Engineer: The target is the META domain-containing protein of Campylobacter avium, a putative heat shock protein HslJ.

Target sequence: MLKKLTLCLFALLFITSCAKNTSELSSEKEKSVLATYELSVMKINNKSIKVPKGFEIILFDDNTLSYKGCNVGFGSYQKSDSEISVQISGLTRKMCEKNLMDLENTFVGAFRGEFKTQTSGKNISFINKNSNFFFNILEK

Starting nanobody, numbered sequentially: QVQLQESGGGLVQAGGSLRLSCAASGSTYRIRAMGWYRQAPGKQREFVAISATRITDMAGSVKGRFTISRDNAKNTVYLQMNSLEPEDTAVYYCNVFRPGMEYWGQGTQVTVSA

Here is the predicted structure of the unmutated complex.
């Protein structure tokens, strides 16, 4: 017990010596993840489209968002209690299988502007006049 | 305005390794992502890798051989290329995303000889 504590104290002193470096790393990692949502279904102009696993959005505490599907996307959002506005303004140009590309193009094309949000258990929906996006809320 | 400086390209034998670097300078405060594309002679530019906050991605053709990493304090992205093959011969372009703007380096040549 005491030997392990003494070793941990030396490791803590090393961590304190590396704290200059860790402090620099911590200041470089200022964004926190507020939410990670996995898209499961899109309903666009009354047509329901199932989405395979792996299409996700990540909301950060600085009002930025990231998207991952076939490609990686970058955008921003503004959120209130029951509303969110979203914008994806940049996207990588990776070539994936055609059906994944089509799903991504459909999602990115419609996932813009203002939505009402509805949260129920481990699910959240973004809803507007033309589009409903159904997400699973993932563990942080 | 963001300026990109690539380095680390060159000639290497198959099976060898290279490390590419791309340093961003200028208006770097809001860089969202840094990554790499490549273009072989007679081919279209293709995605290689990207590093963003909490997200990395790699092209399938280079998974397990290439690694992307980033030093945010230096606004520098690295591409470690191991087990190089002649098919990896291309001009490698640094790519940086900042909200509303995308920037490209002038490219660095990688040549892998048999």

Analyst: Every structure and binding effect here is a computed prediction, not a measurement.

Engineer: Is the nanobody's D57Y variant an upgrade or a downgrade?

Analyst: A large predicted downgrade, with no reliable bound arrangement. Asp57 in CDR2 forms a salt bridge with the target's Lys94 and rests against its Lys68. Tyrosine is bulkier and uncharged, which probably suits this positive patch poorly. The starting design remains the parent sequence.

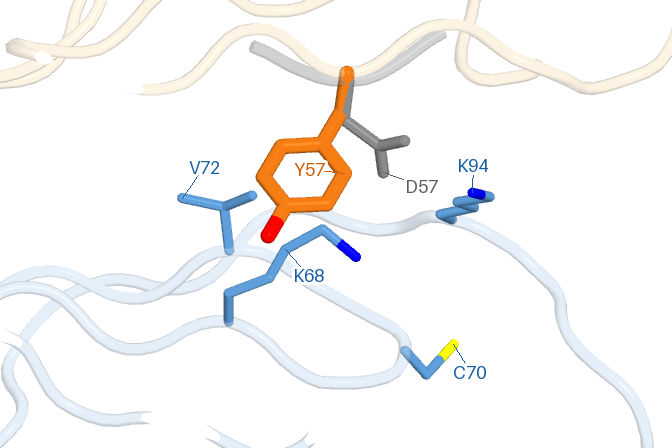
D57Y laid onto the earlier pose, with the old side chain gray, the new one orange, and target Lys68, Val72 and Lys94 blue. In every panel, a dashed line is a polar contact in that particular model; some don't hold up in repeat predictions, and the text doesn't count them.

Engineer: Do I50L, R54E and D57S together leave binding intact?

Analyst: No, predicted binding is badly impaired, and the nanobody cannot be placed reliably. In the parent's CDR2, Ile50 touches target Val72, Phe74 and Thr92, while Arg54 touches target Val33 and Phe60. Losing Asp57's charge is a plausible cause, but none of these mutations is isolated.

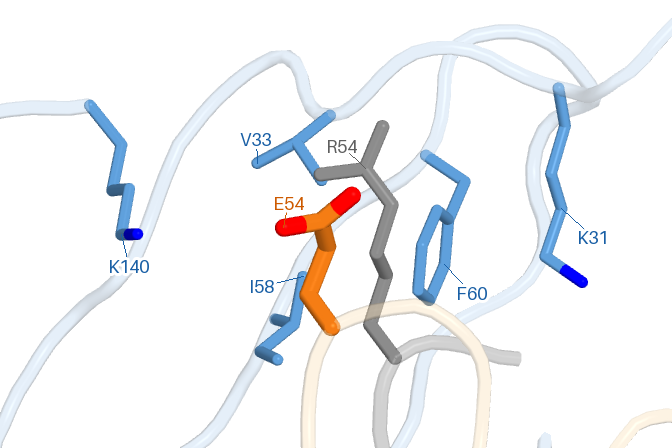
R54E with target Lys31, Val33 and Phe60.

Engineer: What's the verdict on A52V, F97M and G100S?

Analyst: Favorable: stronger predicted binding. In CDR2, Ala52 touches target Phe74, whereas valine meets target Val72. In CDR3, flexible methionine keeps Phe97's contact with Phe74 and exchanges target Gly90 for Leu91. Gly100 only grazes target Ser89, but Ser100 makes a backbone-to-backbone hydrogen bond with it. Nanobody Thr53 also gains a backbone hydrogen bond to target Ser66. The credit can't be divided, and all three enter the parent sequence.

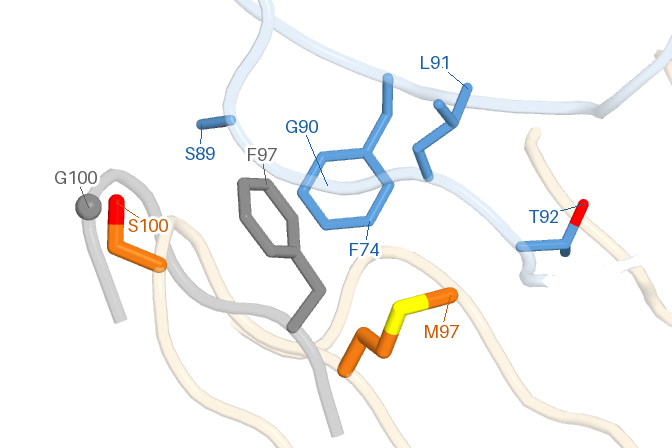
F97M and G100S with target Phe74, Ser89 and Leu91.

Engineer: Do Y29F and R32N weaken or strengthen the grip?

Analyst: They weaken the predicted grip sharply. Neither residue at CDR1 position 29 steadily touches the target. Arg32, despite the like charge of nearby target Lys31, lies against target Thr64 and Phe74 and hydrogen-bonds to the backbone of Leu65 and Gly75. Shorter asparagine keeps only Phe74, and the hydrogen bonds gained in the previous step disappear. That suggests R32N, without proving it.

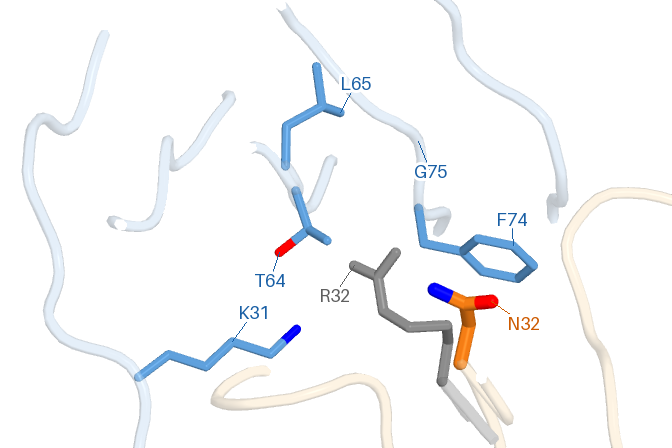
R32N with target Thr64, Leu65, Phe74 and Gly75.

Engineer: How does R54L change affinity?

Analyst: It probably leaves it unchanged. Arg54 hydrogen-bonds to the backbone of target Lys31 and touches Phe60. Leucine keeps only the Phe60 contact, so that bond seems dispensable. The parent sequence keeps arginine.

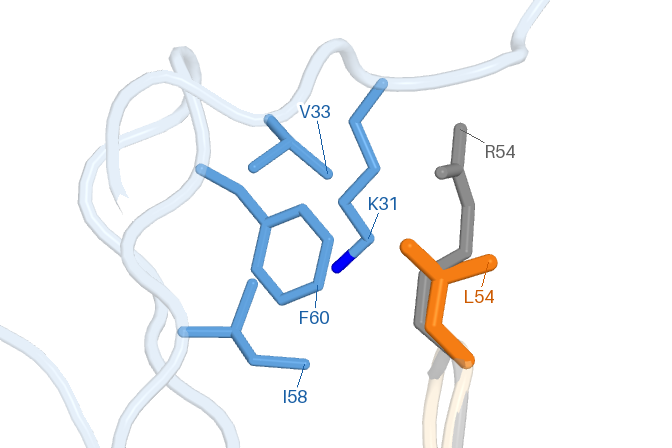
R54L with target Lys31 and Phe60.

Engineer: Does R98T retain, exceed or fall short of the parent's binding?

Analyst: It is predicted to exceed it. Arg98 in CDR3 only brushes target Phe74 and Ser89, and threonine only brushes Phe74. The contacts don't explain the gain, since Met97 also loses target Leu91 and Ser100 loses its hydrogen bond. A smaller, uncharged residue may suit the loop. R98T joins the parent sequence.

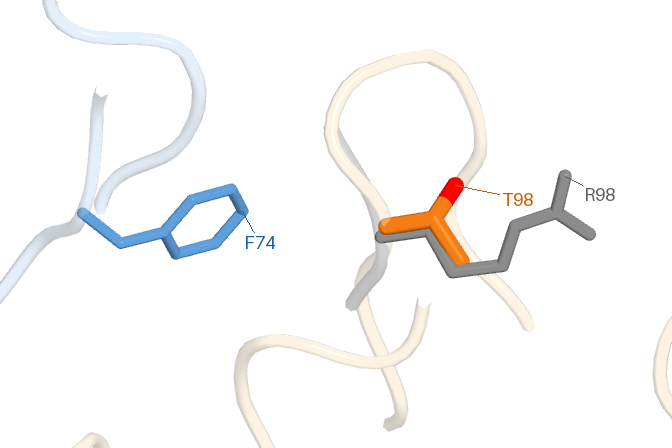
R98T with target Phe74.

Engineer: Are I31L and M97F an upgrade or a downgrade?

Analyst: A large predicted downgrade. CDR1 position 31 has no lasting target contact with either side chain. Phe97 keeps methionine's contact with target Phe74 and regains Gly90, so lost contacts aren't the explanation. The rigid ring may fit less well, or leucine may disturb CDR1.

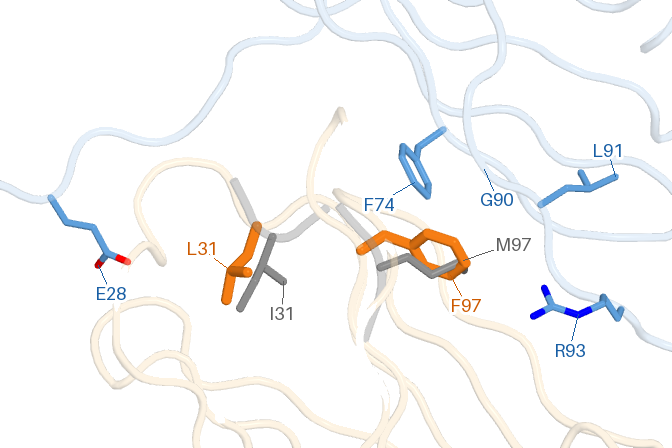
M97F and I31L with target Glu28, Phe74 and Gly90.

Engineer: Does Y29V leave binding intact?

Analyst: Yes, predicted binding is essentially untouched. Neither tyrosine nor valine engages the target steadily from this CDR1 position, so the ring appears unnecessary. The parent sequence stays as it is.

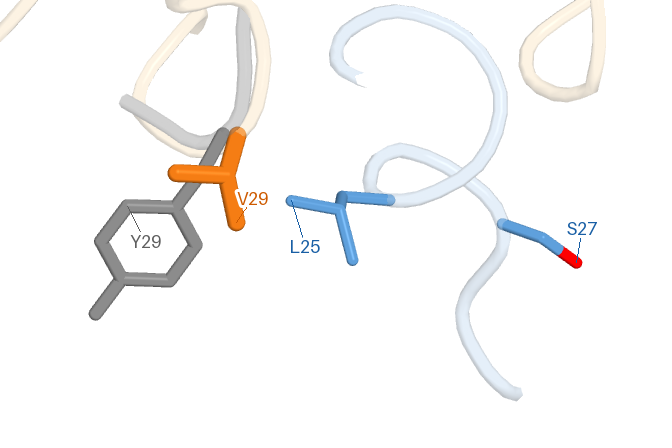
Y29V with target Leu25 and Ser27.

Engineer: What's the verdict on I55V?

Analyst: Unfavorable: weaker predicted binding. Ile55 in CDR2 nestles among target Ile58, Ser66, Tyr67, Lys68 and Val72. Valine, one carbon smaller, reaches only Lys68 and Val72, and the nanobody shifts. Isoleucine's extra reach probably helps fill this site.

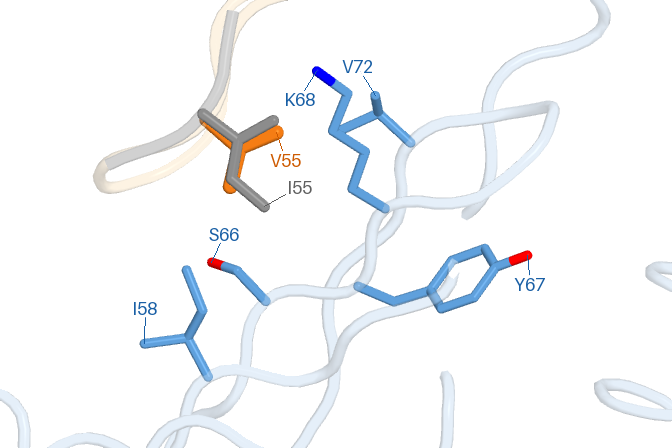
I55V with target Ile58, Ser66, Tyr67, Lys68 and Val72.

Engineer: Do T53D and E102N weaken or strengthen the grip?

Analyst: They weaken the predicted grip. Like Thr53, aspartate touches target Phe60 and hydrogen-bonds to Ser66, and it adds a salt bridge to target Lys31. Meanwhile, Glu102's salt bridge from CDR3 to target Arg93 vanishes with neutral asparagine. That loss could be responsible, as could placing a charge beside Phe60.

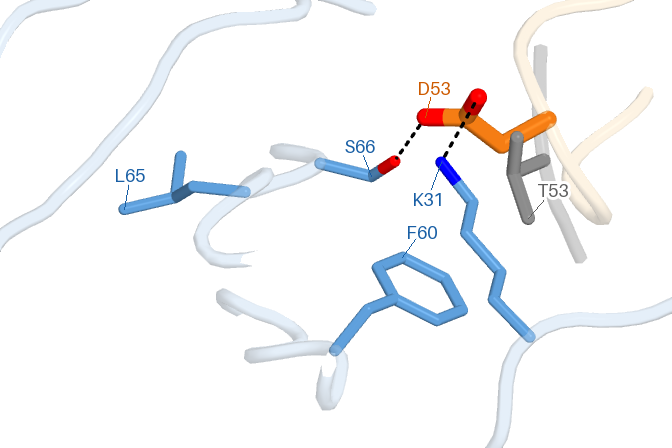
T53D with target Lys31, Phe60 and Ser66.

Engineer: How do V52P and R54Y change affinity?

Analyst: They probably lower it greatly, and no dependable complex emerges. In the parent, Val52 meets target Val72, and Arg54 reaches target Lys31, Val33 and Phe60. Since position 54 tolerates leucine, I suspect proline distorts CDR2, but the bulky tyrosine isn't cleared.

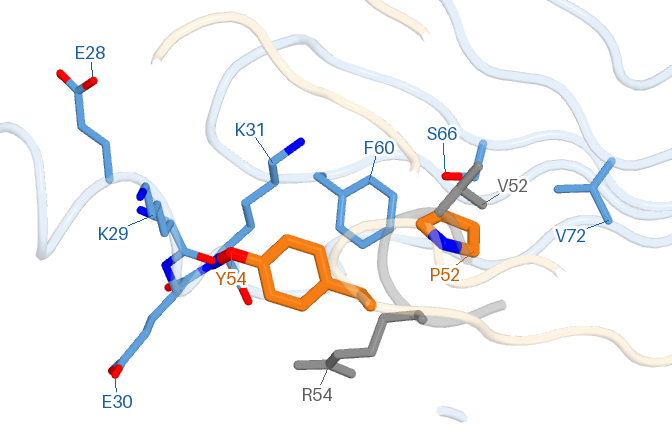
R54Y and V52P with target Lys31, Phe60 and Val72.

Engineer: With R32L and T53D, does the variant retain, exceed or fall short of the parent's binding?

Analyst: It falls far short in the predictions. Leucine keeps Arg32's contact with target Phe74 and removes the like charge near target Lys31, while Asp53 again pairs with Lys31. Yet the nanobody shifts and its Ile55 loses target Tyr67. Seemingly better charge matching isn't enough, and either mutation could be responsible.

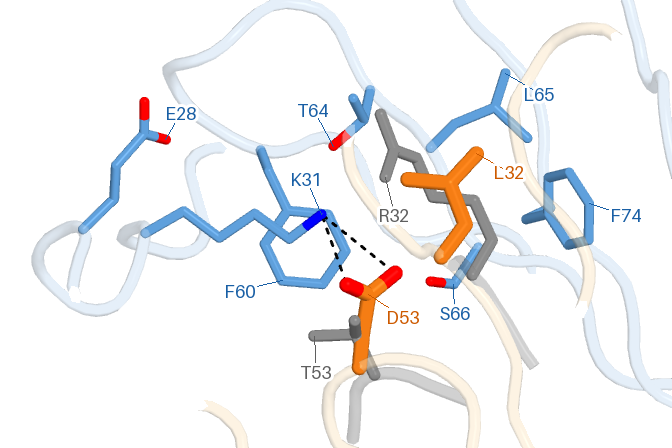
T53D and R32L with target Lys31, Phe60, Ser66 and Phe74.

Engineer: Are I50L and D57V an upgrade or a downgrade?

Analyst: A large predicted downgrade, leaving the binding position uncertain. In this parent, Asp57 forms salt bridges with target Lys68 and Lys94, which valine cannot do. Leucine also branches differently from Ile50, which touches target Val72 and Thr92. I50L never appears without an Asp57 mutation, so its own effect is unknown.

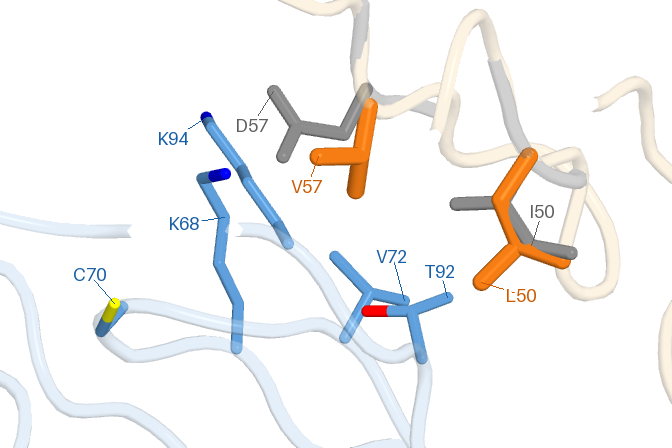
D57V and I50L laid onto the earlier pose, with target Lys68, Val72, Thr92 and Lys94.

Engineer: Does I31Y leave binding intact?

Analyst: No, it impairs predicted binding. Neither side chain holds a target contact, so the cause isn't visible at the interface. Nanobody Ile31 may help shape CDR1 and position neighboring Arg32.

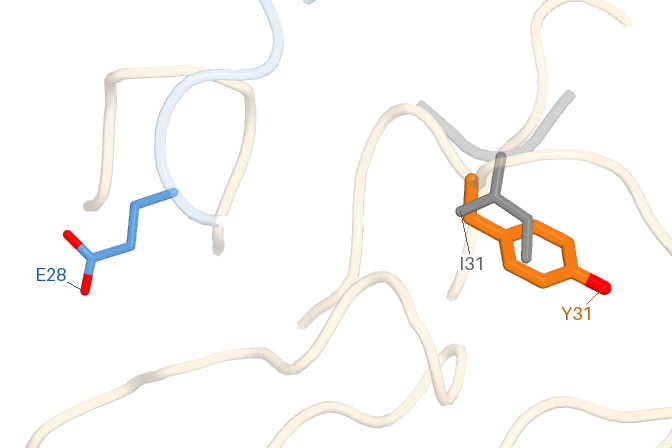
I31Y with target Glu28.

Engineer: What's the verdict on Y29G, R32K and M97F?

Analyst: Unfavorable: much weaker predicted binding. Position 29 stays clear of the target, and Lys32 and Phe97 touch target Phe74 as their predecessors do. However, nanobody Arg30 now approaches the like charge of target Lys31, and Ile55 loses target Tyr67. Glycine may loosen CDR1, or either other replacement may fit poorly.

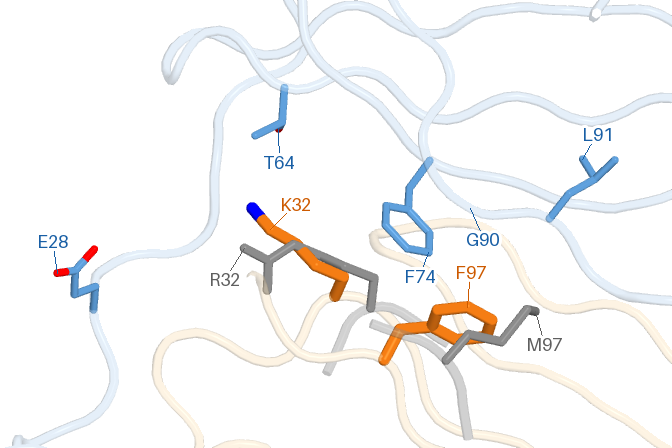
R32K and M97F with target Thr64 and Phe74.

Engineer: Do T53P and M58Y weaken or strengthen the grip?

Analyst: They strengthen the predicted grip. Proline preserves Thr53's contact with target Phe60 and its backbone hydrogen bond to Ser66, adds contact with Lys31, and may stiffen CDR2. Met58 only skims target Lys94, whereas Tyr58 makes a backbone hydrogen bond to it. Nanobody Arg32 also no longer sits close to target Lys31. Either mutation could supply the gain, and both enter the parent sequence.

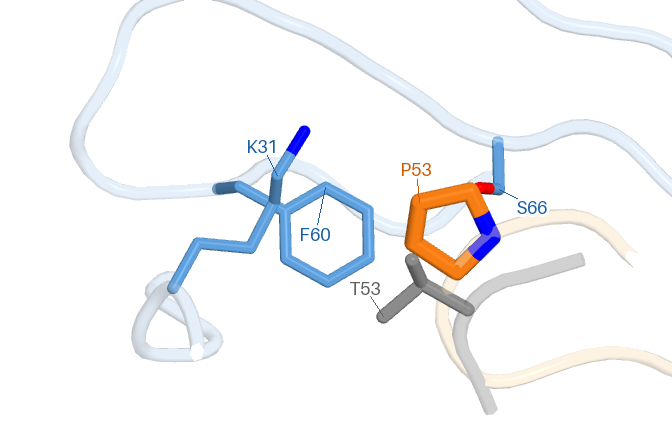
T53P with target Lys31, Phe60 and Ser66.

Engineer: How do R54G, S100F and M101G change affinity?

Analyst: They probably leave it unchanged. Glycine gives up Arg54's contacts with target Val33 and Phe60, only grazing Ile58 and Phe60. CDR3 positions 100 and 101 lack steady target contact before and after. Unless effects cancel, these side chains contribute little. The parent sequence stands.

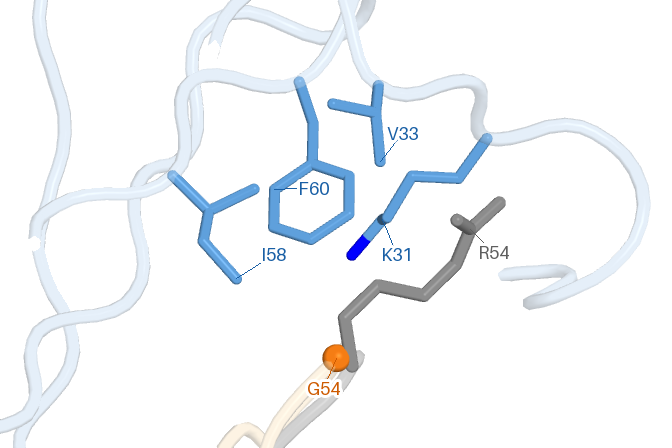
R54G with target Val33, Ile58 and Phe60.

Engineer: With V52K and D57S, does the variant retain, exceed or fall short of the parent's binding?

Analyst: It is predicted to fall far short, without a trustworthy bound structure. Lysine replaces the nonpolar Val52 beside target Val72, and serine removes the charge that pairs with target Lys68 and Lys94. Both plausibly hurt near this positive patch.

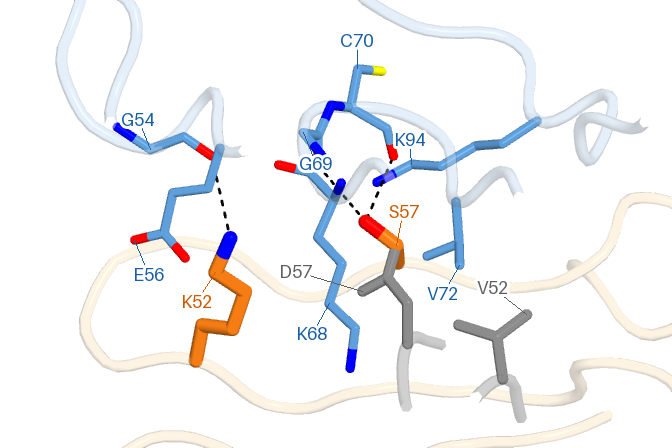
D57S and V52K with target Lys68, Val72 and Lys94.

Engineer: Which design comes out best?

Analyst: The one carrying A52V, T53P, M58Y, F97M, R98T and G100S. Its predicted binding is far better than the starting design's, with a confidently modelled interface.

Its sequence: QVQLQESGGGLVQAGGSLRLSCAASGSTYRIRAMGWYRQAPGKQREFVAISVPRITDYAGSVKGRFTISRDNAKNTVYLQMNSLEPEDTAVYYCNVMTPSMEYWGQGTQVTVSA

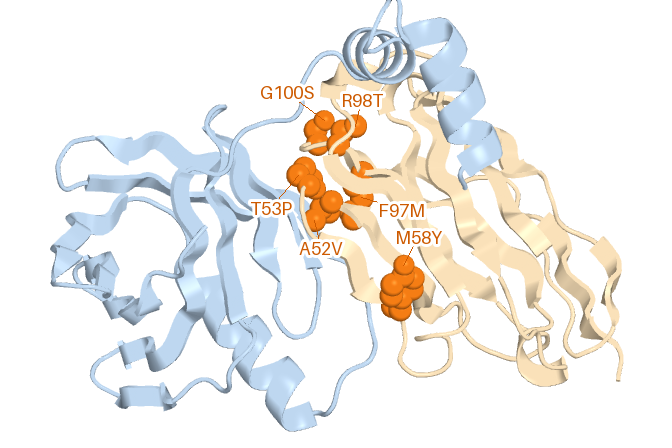
The final complex, with the target pale blue, the nanobody pale orange and the changed side chains as orange spheres.

Engineer: What does this target want from a binder?

Analyst: The predictions favor nonpolar cover for its strands and acidic partners for its basic residues. The best-supported nanobody positions are Asp57, between target Lys68 and Lys94, and Ile55, whose full length reaches target Ile58 and Tyr67. Ile50 and Val52 cover target Val72, Pro53 meets Phe60, and Arg32, Ala33 and Met97 surround Phe74. Along the target's loop, framework Tyr37 hydrogen-bonds to Arg93's backbone, framework Phe47 lies against Thr92 and Lys94, Tyr58 bonds to Lys94, and Glu102 pairs with Arg93. Away from the main contacts, threonine beats arginine at 98, while positions 29, 54, 100 and 101 tolerate some substitution.

The predictions argue against removing Asp57's charge, shortening Ile55 or putting tyrosine at 31. Replacing Arg32 or Glu102, proline or lysine at 52, aspartate at 53 and restoring phenylalanine at 97 also look risky, though those mutations appear only in combinations.